The target is an Actinomycetes sequence annotated as dihydroorotate dehydrogenase, and it may represent a single domain. The site is a helix, together with neighbouring loops and strands, and the binder is an antibody Fv.

Target sequence: MDGVELEYQRLYLPPGTDRRAAVQILTMHAEFGHWELERLRLFPDGSRRVVLRRRRRPGGLPGYLPT

Starting Fv: VH: QVQLQQSGAELVKPGASVKLSCKASGYSNNFYPIQWVKQRPGQGLEWIGEIFMFTGITNYNQKFKGKATLTVDTSSSTAYMQLSSLTSEDSAVYYCANFGSSSAYWGQGTTLTVSS VL: DVVMTQTPLSLPVSLGDQASISCRSSQSLLSSSGNNKLHWYLQKPGQSPKLLIYKASNRASGVPDRFSGSGSGTDFTLKISRVEAEDLGVYFCSQYNYLPLTFGGGTKLEIK

Modelled complex:
Amino acid sequence: MDGVELEYQRLYLPPGTDRRAAVQILTMHAEFGHWELERLRLFPDGSRRVVLRRRRRPGGLPGYLPT
Amino acid sequence: QVQLQQSGAELVKPGASVKLSCKASGYSNNFYPIQWVKQRPGQGLEWIGEIFMFTGITNYNQKFKGKATLTVDTSSSTAYMQLSSLTSEDSAVYYCANFGSSSAYWGQGTTLTVSS
Amino acid sequence: DVVMTQTPLSLPVSLGDQASISCRSSQSLLSSSGNNKLHWYLQKPGQSPKLLIYKASNRASGVPDRFSGSGSGTDFTLKISRVEAEDLGVYFCSQYNYLPLTFGGGTKLEIK
């Protein structure tokens, strides 16, 4: 998609976050923030480092595309 | 069941800042964001922004960038909105809300009056 | 921003009448998942809004069956089959398919 700019957001999910909770958190960020999962790394202590991405709004126009 | 309890009415002078609170109960395992909405007569409802309680990620309506700052204290399940450089245009009822896929919970609203 | 246009702005009715309120969006609210991301609310005087209809056509818990929602894409309708006194207030639609979230201007349902 020509002219589309992306923005990125990093997240830390602490060790107490079980798999179901992690999925729900990412799903809500997708539904209400239009974030997509770029990368997720699960560490031995149970924590996760997540990178999210989404399309940045171009000036003057809505930055969101229908999903 | 999510319940949202907002802080009480505020009377402030122009140029000041105010911090409104929204305490959520029944919010465990609810990962939907907390929404903030302004209501003025004649202006209708305006979405200010949202904050994801667990991650602290925010999304703002461009109209309110620089005016509103959203934060969260996860240990007390409380979302906050700070409004800065207040003017009479900021006088309104402010709601916090939690919009789910099949539900919507609204706080009772906080009336802000900015008066010289 | 997605503009939400409601008509009428004021809807005077007699009790027992049918009422019909229109909401039109400047962009399609039909998501790729097949859901219309539009809700209907009622706000009674001095109260916070209450959800009536979610995803265009589904009644929220506790909402009487005289309320129904229909439409898809850009055109949506809320109908009340027999207006009761407790139905009076301001109705508004909202969309959450796009950021920023936007609301219709409201329709005041009032007694003739």

All structures and outcomes here are model-based predictions, and none has been checked by experiment. Binder residues carry the prefix HC or LC, for heavy or light chain, and are numbered sequentially along each chain, not by an antibody scheme. Residues without a prefix belong to the target. Each candidate is made from, and compared with, the template, meaning the best design up to that point.

In the starting model, HC F31 and HC Y32 lie along the helix, HC P33 and HC F52 meet F32, and HC F54 covers L13, P14 and I25. HC T55 hydrogen-bonds to H29 and HC N59 to R54, while LC L99 rests against G33 and H34.

The first candidate, LC N97Q, is expected to hurt. The original asparagine in CDR-L3 only grazes H34, and with the longer glutamine the complex cannot be placed reliably. So faint a contact does not explain the loss, and the template is unchanged.

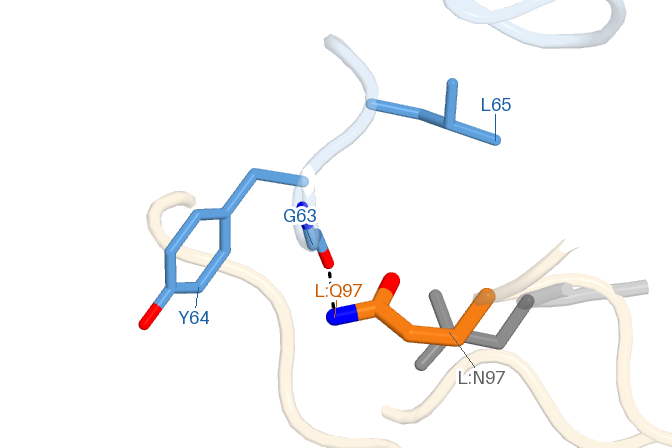
LC N97Q is shown with G63, Y64 and L65, with the old side chain in gray, the new one in orange and target residues in blue. Throughout, dashed lines are the polar contacts of just the one model drawn; some don't hold up in repeat predictions, and the text doesn't count them.

HC Y32T is expected to help. Threonine at this CDR-H1 position keeps the contacts that tyrosine makes with M28 and F32, and HC F52 now also reaches G33. The large ring therefore seems unnecessary, and a compact side chain may let the neighbouring loop settle closer to the helix. This candidate becomes the template.

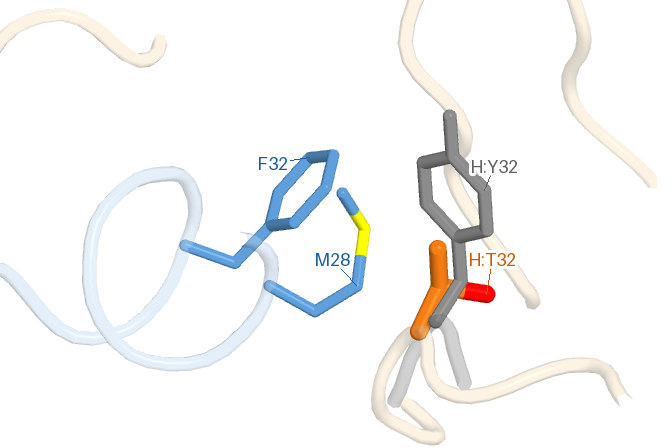
HC Y32T is shown with M28 and F32.

The pair HC N29A + HC I57T is expected to hurt. Alanine gives up a marginal contact with Q24. In CDR-H2, threonine gains a hydrogen bond to Q9 but loses isoleucine's contact with H29. Elsewhere, HC F31 leaves M28, HC T32 leaves F32 and LC L99 leaves G33, while new contacts form from HC P33 to M28, HC E50 to F32 and HC T55 to L11. The added hydrogen bond apparently does not make up for this rearrangement, though neither change can be blamed individually. Both are dropped.

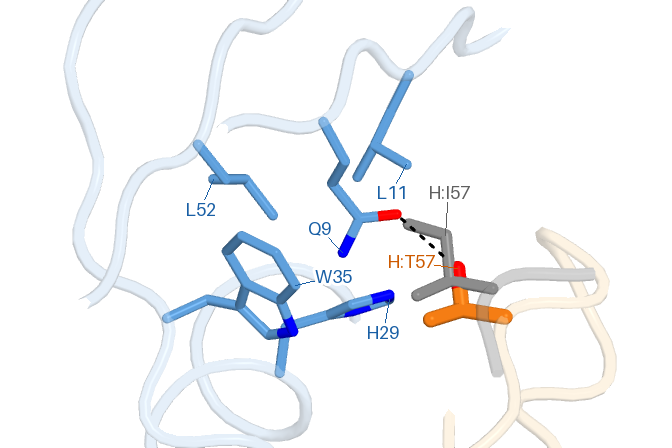
HC I57T is shown with Q9, L11, H29, W35 and L52.

HC P33V is expected to hurt substantially. Proline sits against F32, whereas the valine candidate yields no dependable binding geometry. Valine is also hydrophobic, but it lacks the ring that restrains the backbone, which may matter for the shape of CDR-H1. Proline stays.

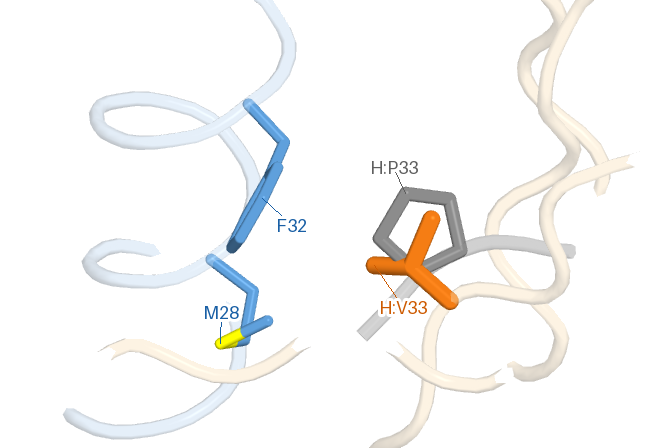
HC P33V is shown with M28 and F32.

The next change, HC F31Y, is expected to help. Phenylalanine spans A21, Q24, I25 and M28, and tyrosine keeps all of these except A21. The ring still covers the hydrophobic side of the helix, and the hydroxyl may suit a partly exposed edge, but no new hydrogen bond appears and the contacts alone do not account for the gain. The template takes the tyrosine.

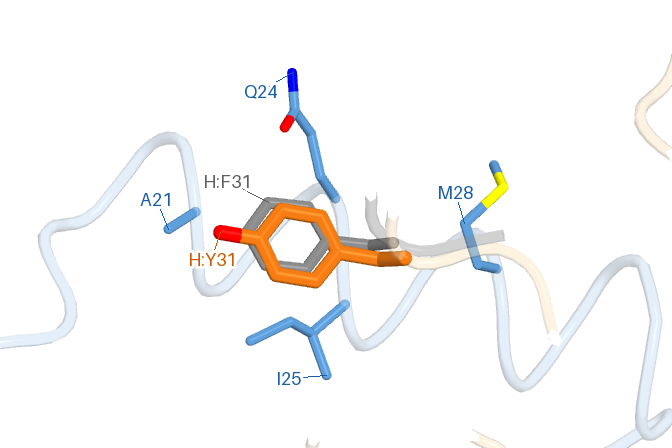
HC F31Y is shown with A21, Q24, I25 and M28.

Together, HC E50L + HC S101R are expected to help. Glutamate in CDR-H2 only skirts F32 and G33 in the template, and leucine likewise has just a light contact with F32. In CDR-H3, a serine at the fringe of F32 gives way to an arginine that forms a salt bridge with E31. HC N59 also switches partners, leaving R54 to lie against G33 and hydrogen-bond to its backbone and to W35. Removing a charge beside an aromatic ring and pairing a charge with E31 are both plausible benefits, which this candidate cannot separate. Both changes are carried forward.

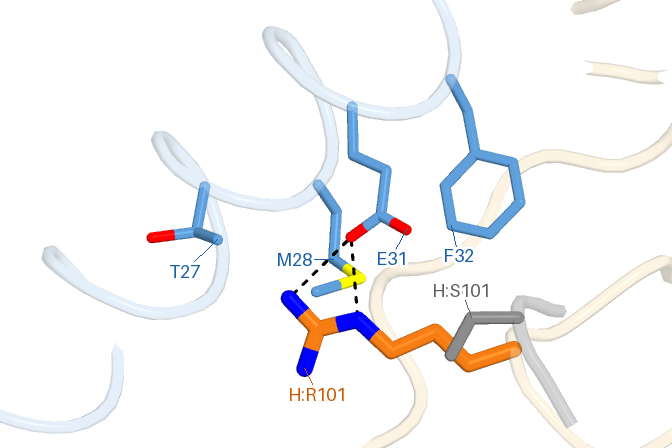
HC S101R is shown with T27, M28, E31 and F32.

With HC T55H, the change is expected to hurt badly. Threonine in CDR-H2 touches H29 and hydrogen-bonds to it, while histidine does neither and meets L11 instead. HC I57 also loses H29, and HC N59 moves from W35 back to R54. New contacts from HC Y31 to A21 and HC R101 to F32 do not appear to compensate. The imidazole is probably too bulky to take the hydroxyl's place beside H29, and the template keeps threonine.

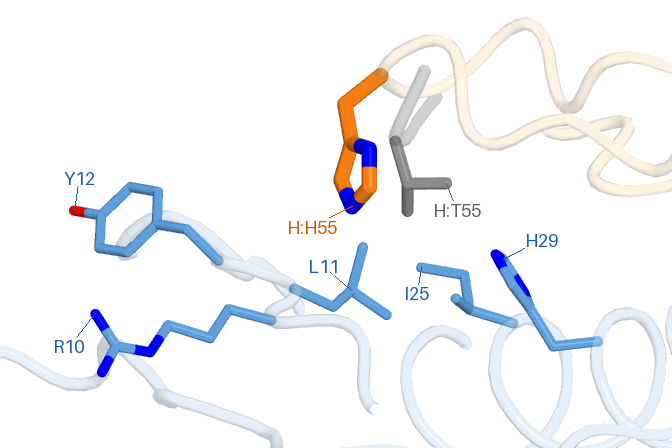
HC T55H is shown with L11, I25 and H29.

HC P33V, now made on the updated template, is expected to hurt. Here valine does contact F32 as proline does, but HC Y31 loses M28 and HC T32 loses both M28 and F32. This seems to outweigh gains from HC Y31 to A21, HC L50 to F32 and HC N59 to R54. Both valine candidates fit the idea that proline holds the adjacent CDR-H1 residues against the helix, and it is retained.

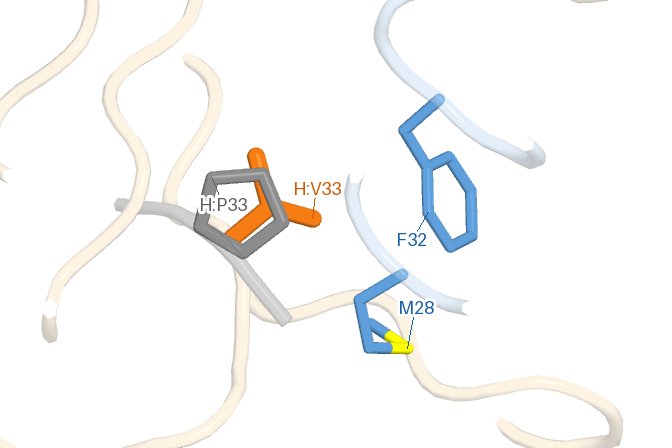
HC P33V on the updated template is shown with M28 and F32.

LC Y98Q is expected to make little difference. Tyrosine and glutamine each just brush H34, which suggests that this CDR-L3 position is peripheral and does not need an aromatic ring. The change is not adopted.

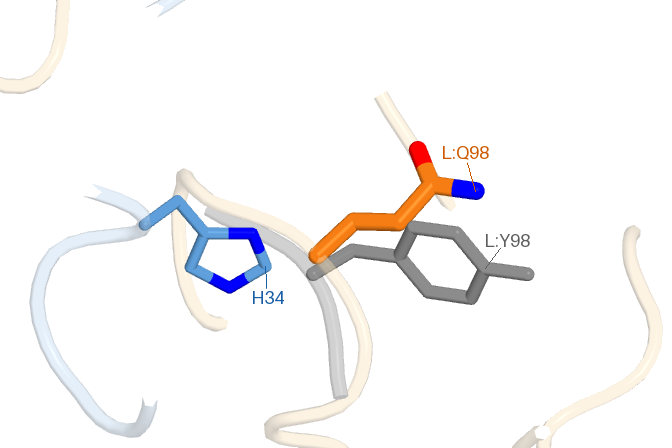
LC Y98Q is shown with H34.

In CDR-H3, HC F99Y is expected to hurt. Either ring makes only glancing contact with F32, but with tyrosine HC N59 no longer lies against W35. The hydroxyl may be poorly accommodated in a nonpolar setting, although the contacts give little direct explanation. Phenylalanine remains.

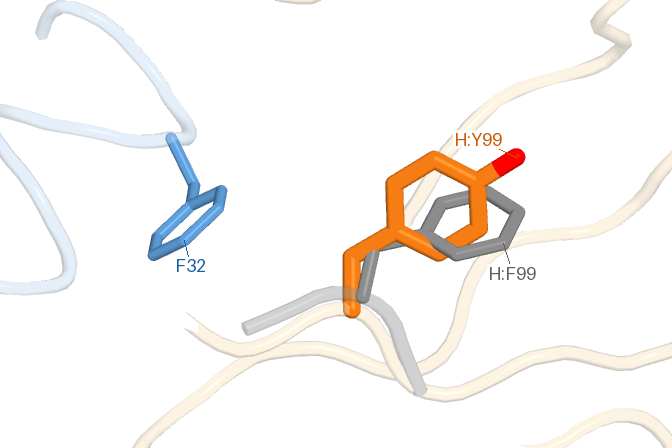
HC F99Y is shown with F32.

The reversion HC L50E is expected to hurt. Glutamate again skirts F32 and G33, where leucine lightly touches F32. HC N59 returns to R54, giving up its contact with G33 and its hydrogen bonds to the G33 backbone and W35. Because HC R101 is still present, this candidate isolates a benefit of leucine, which seems to act largely by favoring that arrangement of HC N59. Leucine is kept.

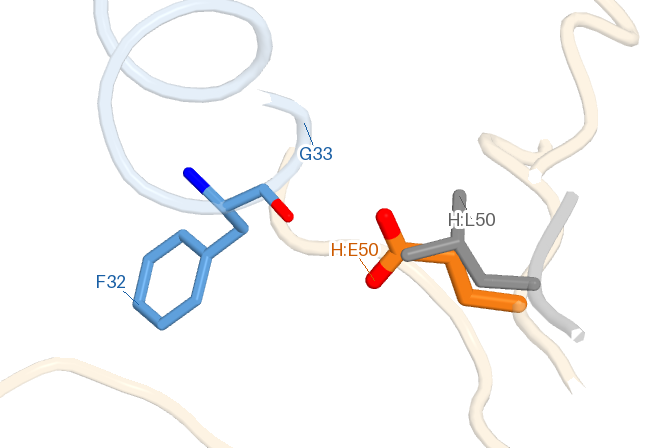
HC L50E is shown with F32 and G33.

HC T55S is expected to be roughly neutral. Serine preserves the hydrogen bond to H29 without threonine's additional packing there, and contact with L11 passes from HC I57 to HC F54. Set beside the histidine result, this suggests that a small side chain bearing a hydroxyl matters more than the methyl group. The template stays as it is.

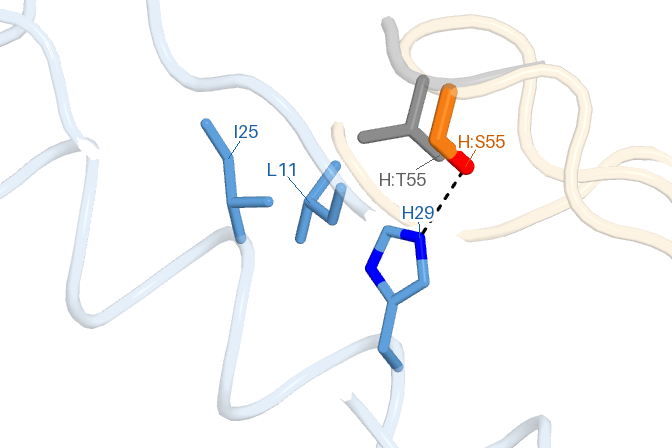
HC T55S is shown with L11, I25 and H29.

Little effect is expected from HC G100T. Glycine and threonine both sit at the margin of F32, so this part of CDR-H3 appears to have room for a small side chain without gaining from it. Glycine is retained.

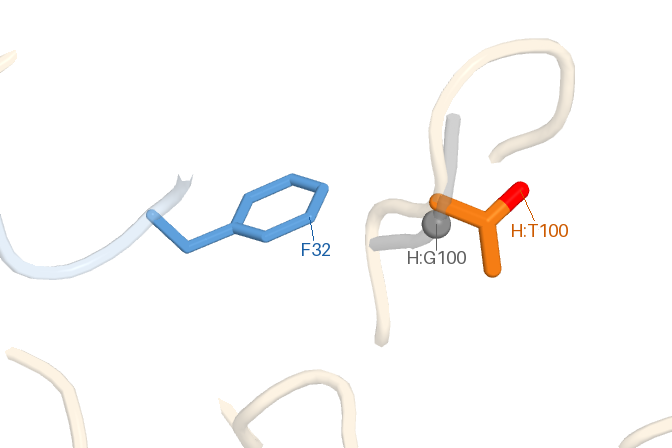
HC G100T is shown with F32.

The combination HC T55Q + LC L99I is expected to hurt. Glutamine reaches L11, I25 and H29 but lacks threonine's hydrogen bond to H29. Isoleucine keeps leucine's contact with H34 and loses that with G33. HC R101 gains F32, but HC F52 loses it, and HC F54 loses L13 and I25. A larger residue at HC position 55 may displace these nearby rings, although the light-chain change could also contribute. Neither is carried forward.

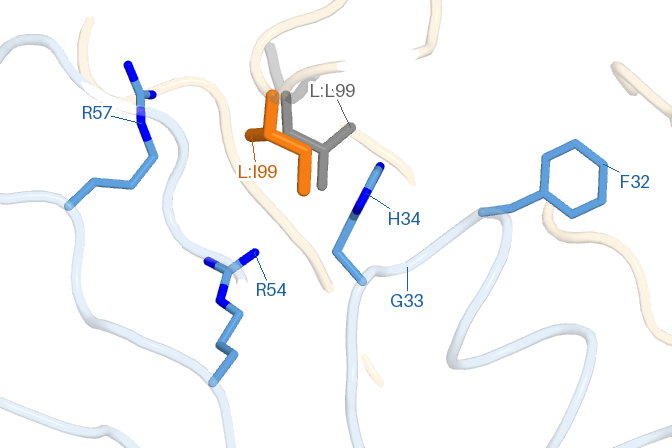
LC L99I is shown with F32, G33, H34, R54 and R57.

HC N29G is expected to leave binding about the same. Asparagine and glycine both have only a faint contact with Q24. The amide thus seems dispensable, which hints, without proving it, that HC I57T was the costlier half of the earlier pair. The template is unchanged.

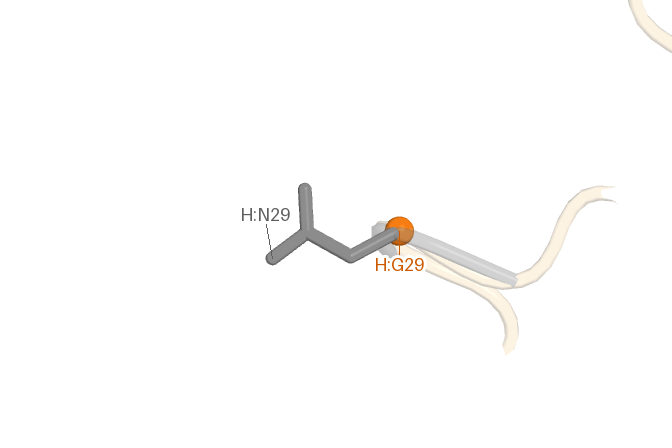
HC N29G is shown with no target residue close enough to be drawn.

HC F52W is expected to hurt severely. Phenylalanine in CDR-H2 nestles among M28, H29, F32 and G33, and with tryptophan the model finds no convincing placement for the complex. The larger indole probably overfills this closely fitted space, so phenylalanine stays.

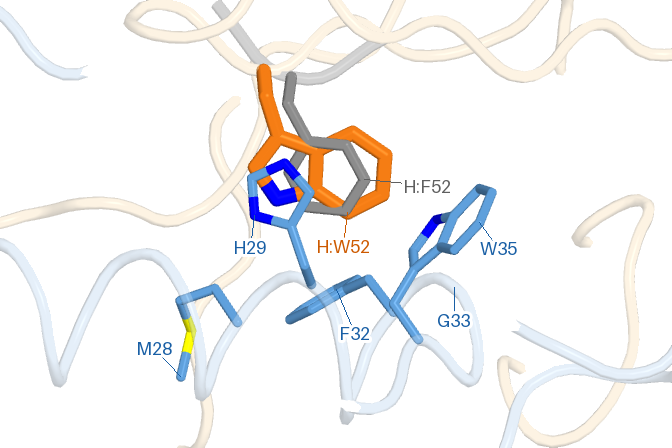
HC F52W is shown with M28, H29, F32, G33 and W35.

HC R101K is expected to neither help nor hurt appreciably. Lysine loses arginine's contact and salt bridge with E31 and only skims M28 and F32. The salt bridge therefore appears inessential, although a positive charge in this area might still be useful. Arginine is retained.

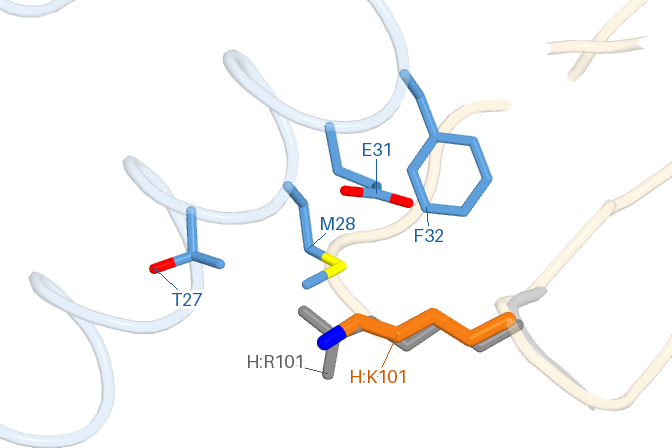
HC R101K is shown with T27, M28, E31 and F32.

The best design overall carries HC F31Y + HC Y32T + HC E50L + HC S101R. It is predicted to be far better than the starting Fv, and its interface is modelled with moderate confidence.

Final Fv: VH: QVQLQQSGAELVKPGASVKLSCKASGYSNNYTPIQWVKQRPGQGLEWIGLIFMFTGITNYNQKFKGKATLTVDTSSSTAYMQLSSLTSEDSAVYYCANFGRSSAYWGQGTTLTVSS VL: DVVMTQTPLSLPVSLGDQASISCRSSQSLLSSSGNNKLHWYLQKPGQSPKLLIYKASNRASGVPDRFSGSGSGTDFTLKISRVEAEDLGVYFCSQYNYLPLTFGGGTKLEIK

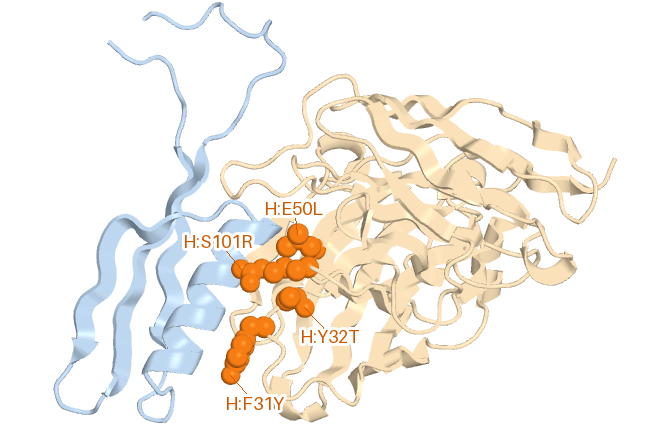
The whole final complex is shown with the target in pale blue, the binder in pale orange and the side chains that differ from the start as orange spheres.

The predictions favor a binder that covers the helix face formed by I25, M28, H29 and F32, mainly with CDR-H1 and CDR-H2. In CDR-H1 they favor tyrosine at HC 31, compact threonine at HC 32 and proline at HC 33. In CDR-H2 they favor phenylalanine at HC 52, a small hydroxyl side chain at HC 55 to hydrogen-bond with H29, and nonpolar leucine at HC 50, which accompanies hydrogen bonds from HC N59 to G33 and W35. Hydrophobic HC F54, HC I57 and LC L99 complete the modelled interface, though none is varied alone. Arginine and lysine fare alike at HC 101, and HC 29, HC 100 and LC 98 tolerate the changes tried. The predictions disfavor larger side chains at HC 52 and HC 55, valine in place of HC P33, glutamate at HC 50, tyrosine at HC 99 and glutamine at LC 97.